User: The target is a bacterial esterase: MKKIVLFGDSITAGRFIEAVSPILVDDIKKDITRMHLETVEIINAGSRSADTTEDGLKRLQREVLDEQPDIVTIFFGANDVAEYCLVEVEQYINNLNFMVEQIGHDKVILITPSYINSDKKVDRPQERLQEYQRRVKQLGRDLSVPVVDLYKAMCSYPGSNEFLQVDGLHFSKVGYELLSALIVQELKSKLKKIKIKEKT
The starting binder is a nanobody: QVQLQESGGGLVQPGGSLRLSCAASGSSITLVMMGWYRQAPGKQRELVAAIVNTGFISYADSVKGRFTISRDNAKNTVYLQMNSLKPEDTAVYYCTAIGLRDGEGYWGQGTQVTVSS
Where do they meet?

Model: On a mostly helical surface of the esterase. With each chain numbered sequentially, not by an antibody scheme, binder Met33 in CDR1 rests on a hydrophobic patch of target Tyr157, Phe163, Val174 and Leu178. CDR2 lies against target Asp31, Arg34, Glu177 and Ala181, while CDR3 runs past target Lys152 and Ser156. Framework residues cover the target loop around Tyr157. All structures and binding changes here come from computer predictions, not from laboratory measurements.

User: The first step is Gly55Trp, in CDR2, where the glycine only grazes target Arg34. What happens?

Model: The modelled interaction gets weaker, and the starting design stays. No reliable pose emerges, so the tryptophan's contacts are unknown. This loop may need glycine's small size or backbone freedom.

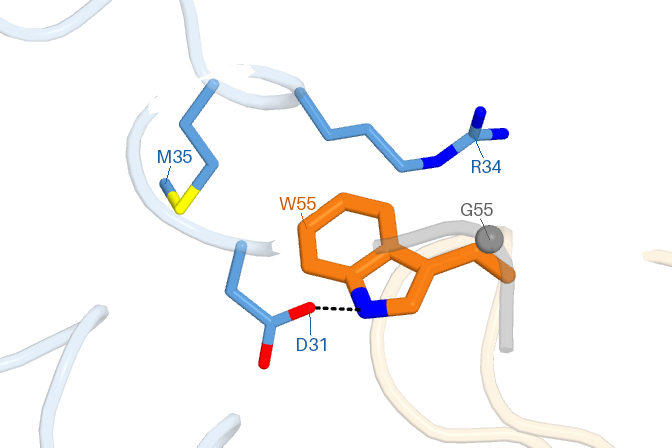
Gly55Trp near target Asp31, Arg34 and Met35, with the old residue gray, the new one orange and the target's residues blue. Each close-up shows one of several predicted models, with close polar atoms joined by dashes; only those that persist from model to model count as bonds in the text.

User: In CDR3, the backbone of Asp102 hydrogen bonds to target Lys152. What does Asp102Trp do?

Model: It weakens the modelled interaction and is dropped. The binder cannot be placed with confidence, so contacts offer no explanation.

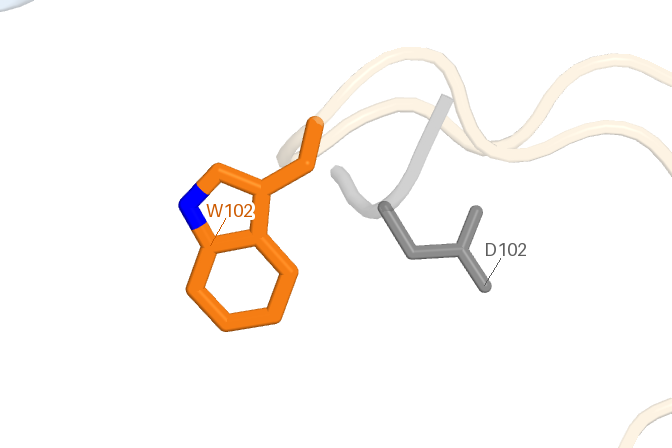
Asp102Trp, with no target residue near enough to be drawn.

User: What about Phe56Ser? This CDR2 ring lies against target Asp27, Lys30, Asp31, Arg34 and Glu177.

Model: The modelled interaction gets stronger, making this the best design so far. Ser56 hydrogen bonds to target Asp31 and Arg34 and still touches Glu177, while the backbone of binder Gly55 gains a hydrogen bond to Arg34. A small hydroxyl group probably suits these charged surroundings better than a bulky nonpolar ring.

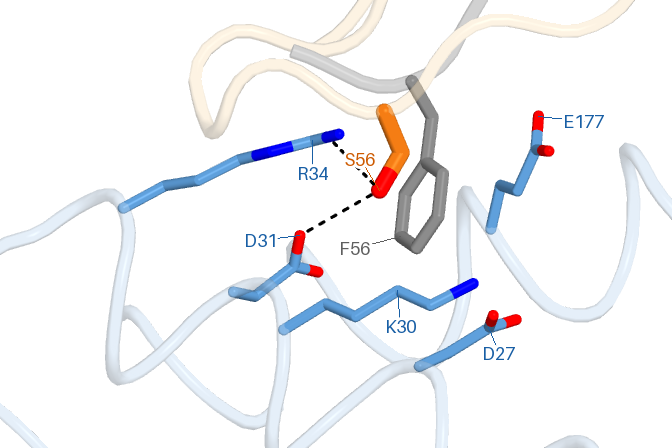
Phe56Ser among target Asp27, Lys30, Asp31, Arg34 and Glu177.

User: With that serine bonded to target Asp31 and Arg34, how does Ser56His fare?

Model: The modelled interaction becomes much weaker, so serine stays. There is no trustworthy pose to inspect, but histidine and phenylalanine both trail serine, which suggests that size matters here and polarity alone is not enough.

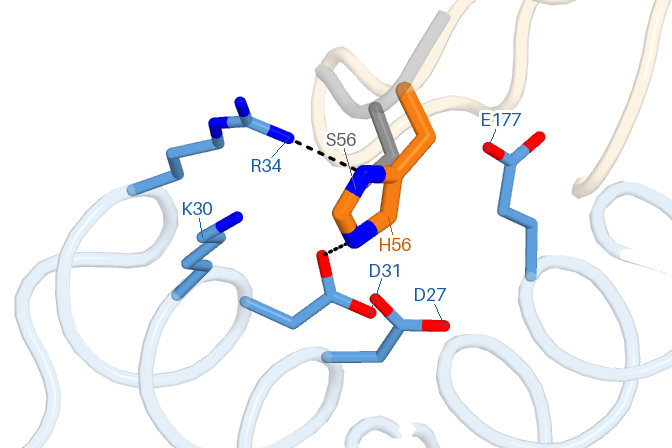
Ser56His among target Asp27, Lys30, Asp31, Arg34 and Glu177.

User: Binder Met33 now contacts target Phe163, Val174 and Leu178. What comes of Met33Leu?

Model: A weaker modelled interaction, and methionine is retained. The pose is uncertain, so any reason is tentative: leucine is also hydrophobic, but its shorter, branched side chain may not reach across the patch.

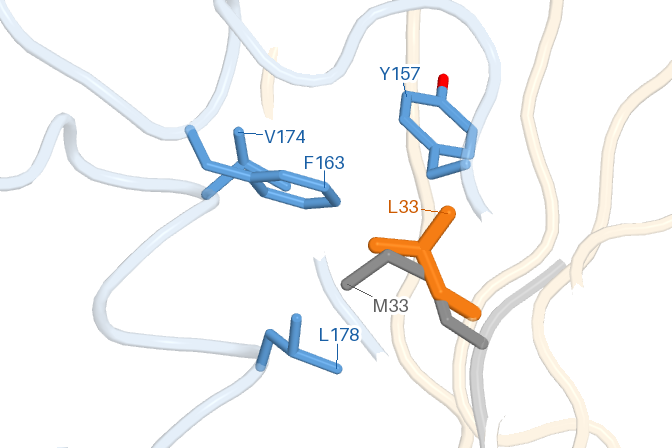
Met33Leu facing target Tyr157, Phe163, Val174 and Leu178.

User: Next is Gly103Leu in CDR3, where the glycine only brushes target Lys152, Ala153 and Ser156.

Model: The modelled interaction gets much stronger, and Leu103 joins Ser56 in the best design so far. The leucine settles against target Asp149, Lys152 and Ala153, and its backbone hydrogen bonds to Ser156. Elsewhere, binder Ile57 gains a backbone hydrogen bond to target Lys173, though some packing is lost, including binder Ile98 against target Ala153. The leucine likely fills space that glycine leaves empty, covering the alanine and the hydrocarbon stretch of the lysine.

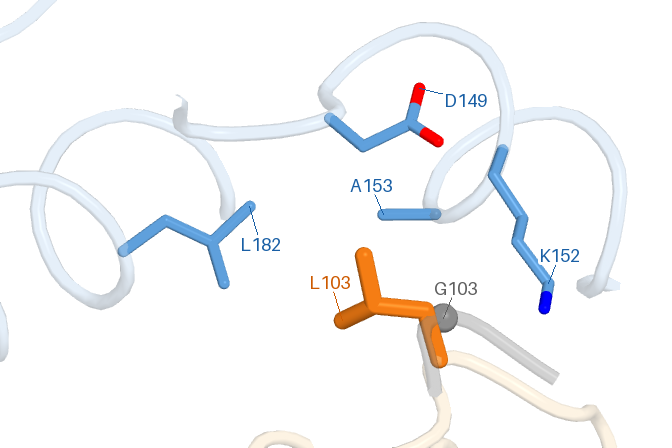
Gly103Leu beside target Asp149, Lys152, Ala153 and Leu182.

User: Val52 in CDR2 sits against target Glu177 and Ala181. How does Val52Arg compare?

Model: Its modelled interaction is far weaker, so valine remains. Arginine keeps both contacts and adds a salt bridge to Glu177, but binder Met33 loses target Phe163, Val174 and Leu178. Making room for the long side chain appears to lift the binder off the hydrophobic patch, a cost the charge pair does not repay.

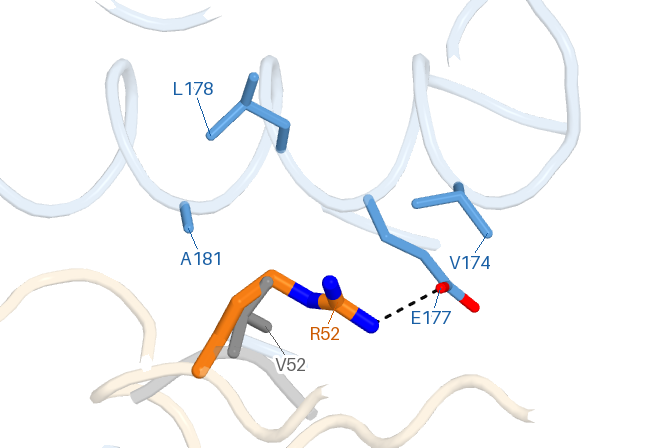
Val52Arg beside target Val174, Glu177, Leu178 and Ala181.

User: Also in CDR2, Thr54 hydrogen bonds to target Asp31 and nestles against Asp31, Met35 and Ala181. What does Thr54Leu give?

Model: The modelled interaction weakens sharply, and the edit is set aside. Leucine touches only Asp31 and has no hydroxyl to bond with it. The hydrogen bonds from binder Ser56 and Ile57 to target Arg34 and Lys173 also go, suggesting that the larger side chain displaces the loop.

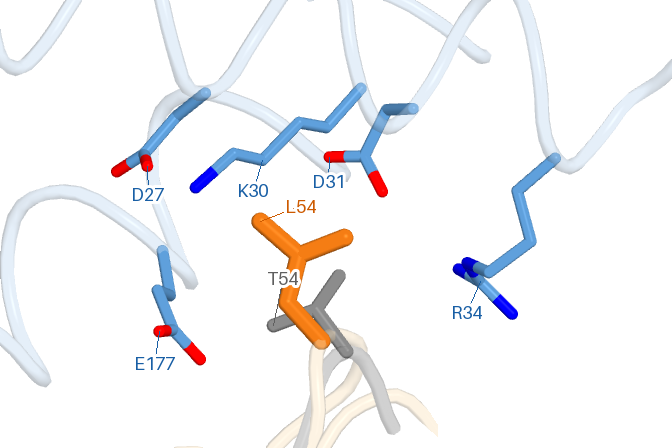
Thr54Leu, with the old binder laid onto the new pose, near target Lys30, Asp31, Arg34 and Glu177.

User: And Thr54His, replacing the same threonine between target Asp31, Met35 and Ala181?

Model: Again the modelled interaction is much weaker, and threonine stays. Histidine does hydrogen bond to Asp31, but it leans on target Arg34 and leaves Met35 and Ala181. Binder Val52 loses Ala181 too. The hydrogen bond seems insufficient without threonine's compact fit.

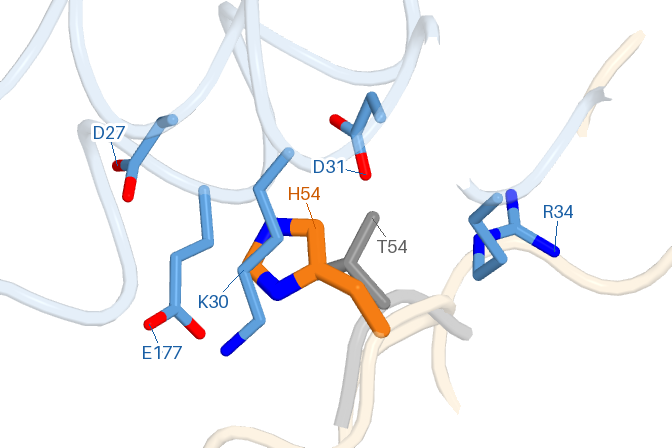
Thr54His, with the old binder superposed on the new pose, near target Lys30, Asp31, Arg34 and Glu177.

User: Binder Gly55 makes only glancing contact with target Arg34 in the best design so far. What about Gly55Lys?

Model: That makes the modelled interaction far weaker, so glycine is kept. Lysine finds no lasting partner, and binder Met33 loses target Val174 and Leu178. Since tryptophan also does worse here, the loop may rely on a backbone shape that glycine adopts most easily.

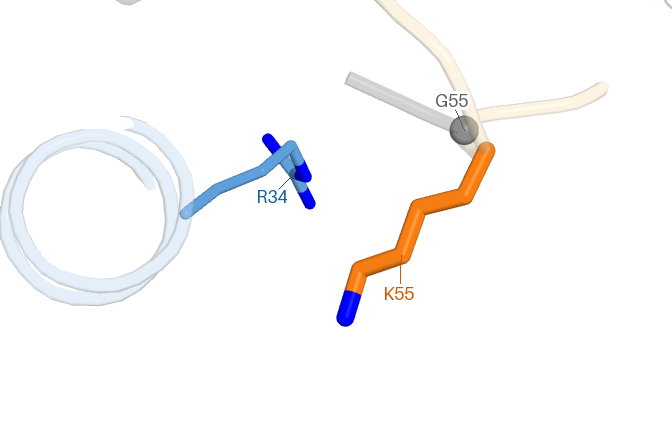
Gly55Lys near target Arg34, with the old binder overlaid on the new pose.

User: Ile57Pro changes the CDR2 residue whose backbone hydrogen bonds to target Lys173. What is the result?

Model: The modelled interaction is about the same, and the edit is not carried forward. Proline lacks that bond and only skims target Lys173 and Glu177, so the bond is probably not essential.

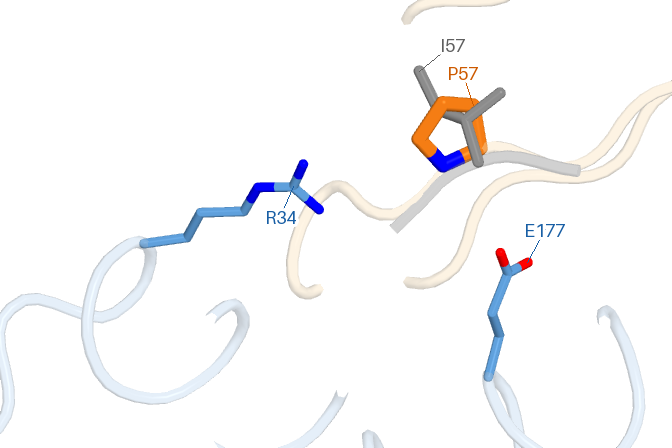
Ile57Pro near target Arg34 and Glu177.

User: How does Thr54Asn go, given the threonine's contacts with target Asp31, Met35 and Ala181?

Model: The modelled interaction gets much weaker, leaving Thr54 in place. Asparagine hydrogen bonds to target Asp31 and, through its backbone, to Arg34. Like leucine and histidine, however, it gives up Met35 and Ala181. Threonine's advantage is plausibly that it offers both a hydroxyl for bonding and a methyl for packing in very little space.

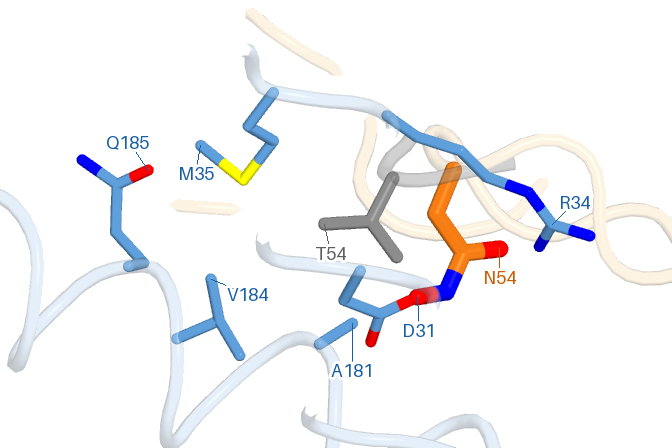
Thr54Asn with target Asp31, Arg34, Met35 and Ala181 nearby.

User: In CDR3, Gly105 lightly touches target Ser156. What does Gly105Ala change?

Model: It gives a weaker modelled interaction and is not kept. Alanine rests against Ser156, so the contacts do not explain the decline. Even a methyl group may restrict the loop's shape.

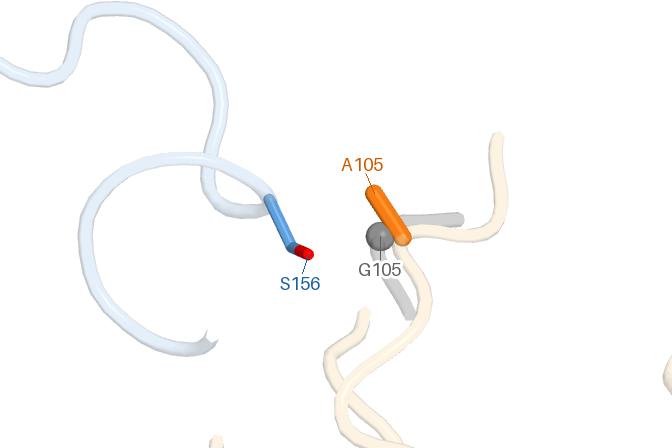
Gly105Ala beside target Ser156.

User: Its neighbour Glu104 forms a salt bridge with target Lys152. What follows from Glu104Tyr?

Model: The modelled interaction weakens, so glutamate stays. Tyrosine makes only faint contact with target Ser156, and losing the charge pair is the likely cost.

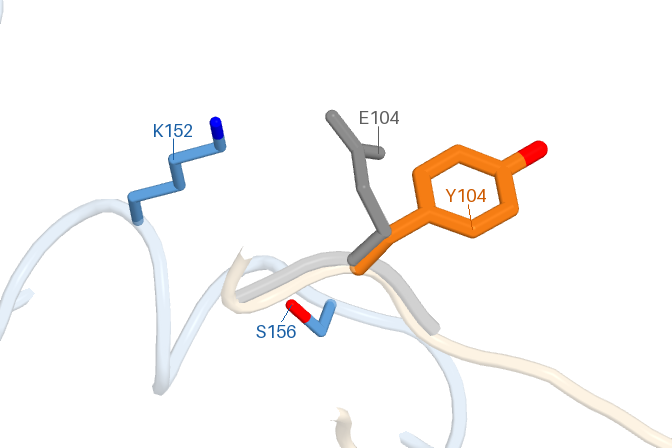
Glu104Tyr near target Lys152 and Ser156.

User: What about Gly105Leu, at the glycine that grazes target Ser156?

Model: The modelled interaction is much weaker, and glycine remains. Leucine reaches target Pro158 and new contacts appear elsewhere, but binder Met33, Val52 and Thr54 lose target Val174, Ala181 and Met35, respectively. Taken with alanine, this suggests that the more bulk position 105 carries, the more it disturbs how the binder sits.

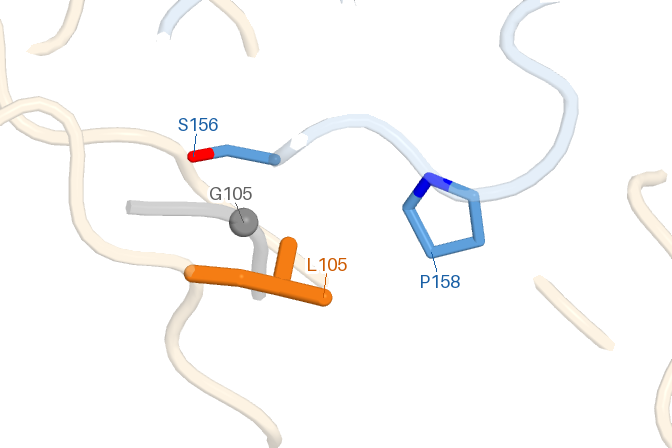
Gly105Leu beside target Ser156 and Pro158.

User: Met33Trp replaces the CDR1 methionine lying on target Phe163, Val174 and Leu178. How does that step turn out?

Model: The modelled interaction gets stronger, and Trp33 is carried forward with Ser56 and Leu103. Tryptophan holds those contacts and also reaches target Tyr157, while binder Leu47 gains a backbone hydrogen bond to target Glu162. The broad ring probably covers this partly aromatic patch more fully, which fits the shorter leucine doing worse than methionine.

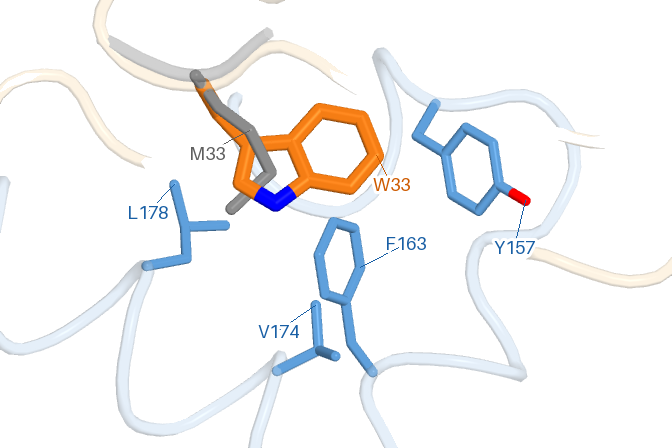
Met33Trp facing target Tyr157, Phe163, Val174 and Leu178.

User: Arg101 in CDR3 has no consistent contact with the target. What does Arg101Asn do?

Model: It leaves the modelled interaction essentially unchanged, and arginine stays. Asparagine finds no partner either, and binder Leu47 loses its packing against target Glu162 at no evident cost. Side chain 101 seems to contribute little.

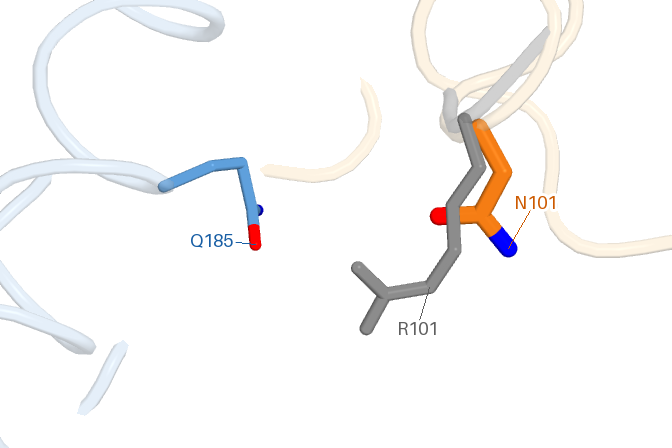
Arg101Asn near target Gln185.

User: Which design is best overall?

Model: The one carrying Met33Trp + Phe56Ser + Gly103Leu: QVQLQESGGGLVQPGGSLRLSCAASGSSITLVWMGWYRQAPGKQRELVAAIVNTGSISYADSVKGRFTISRDNAKNTVYLQMNSLKPEDTAVYYCTAIGLRDLEGYWGQGTQVTVSS
Its modelled interaction is much stronger than that of the starting design, and its interface is predicted with confidence.

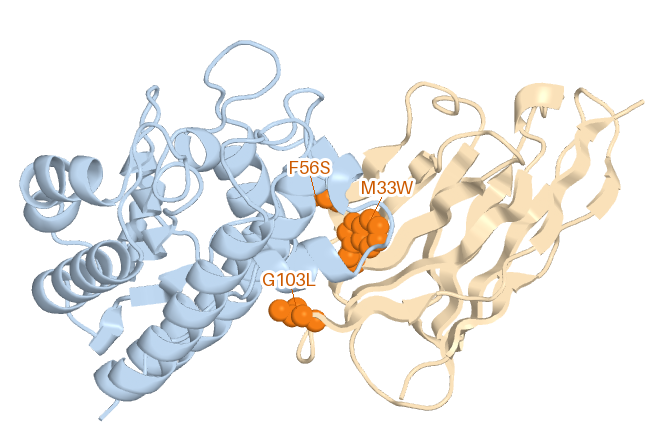
The whole final complex, with the target pale blue, the binder pale orange and the side chains from Met33Trp + Phe56Ser + Gly103Leu as orange spheres.

User: What does this target want from a binder?

Model: The predictions favor hydrophobic bulk in specific places: a large aromatic at binder position 33, over target Tyr157, Phe163, Val174 and Leu178, and leucine at 103, against target Asp149, Lys152 and Ala153. Beside that leucine, they favor an acidic residue at 104 to pair with target Lys152.

In CDR2 they favor compact side chains: valine at 52 against target Glu177 and Ala181, threonine at 54 to bond with target Asp31 while touching Met35 and Ala181, and serine at 56 to bond with target Arg34. Binder positions 57 and 101 each tolerate the one replacement tried.

They argue against rings at binder position 56, larger residues at 52 and 54, tryptophan at 102, and replacing the glycines at 55 and 105. Above all, they disfavor gaining a salt bridge or hydrogen bond at the expense of the existing hydrophobic packing.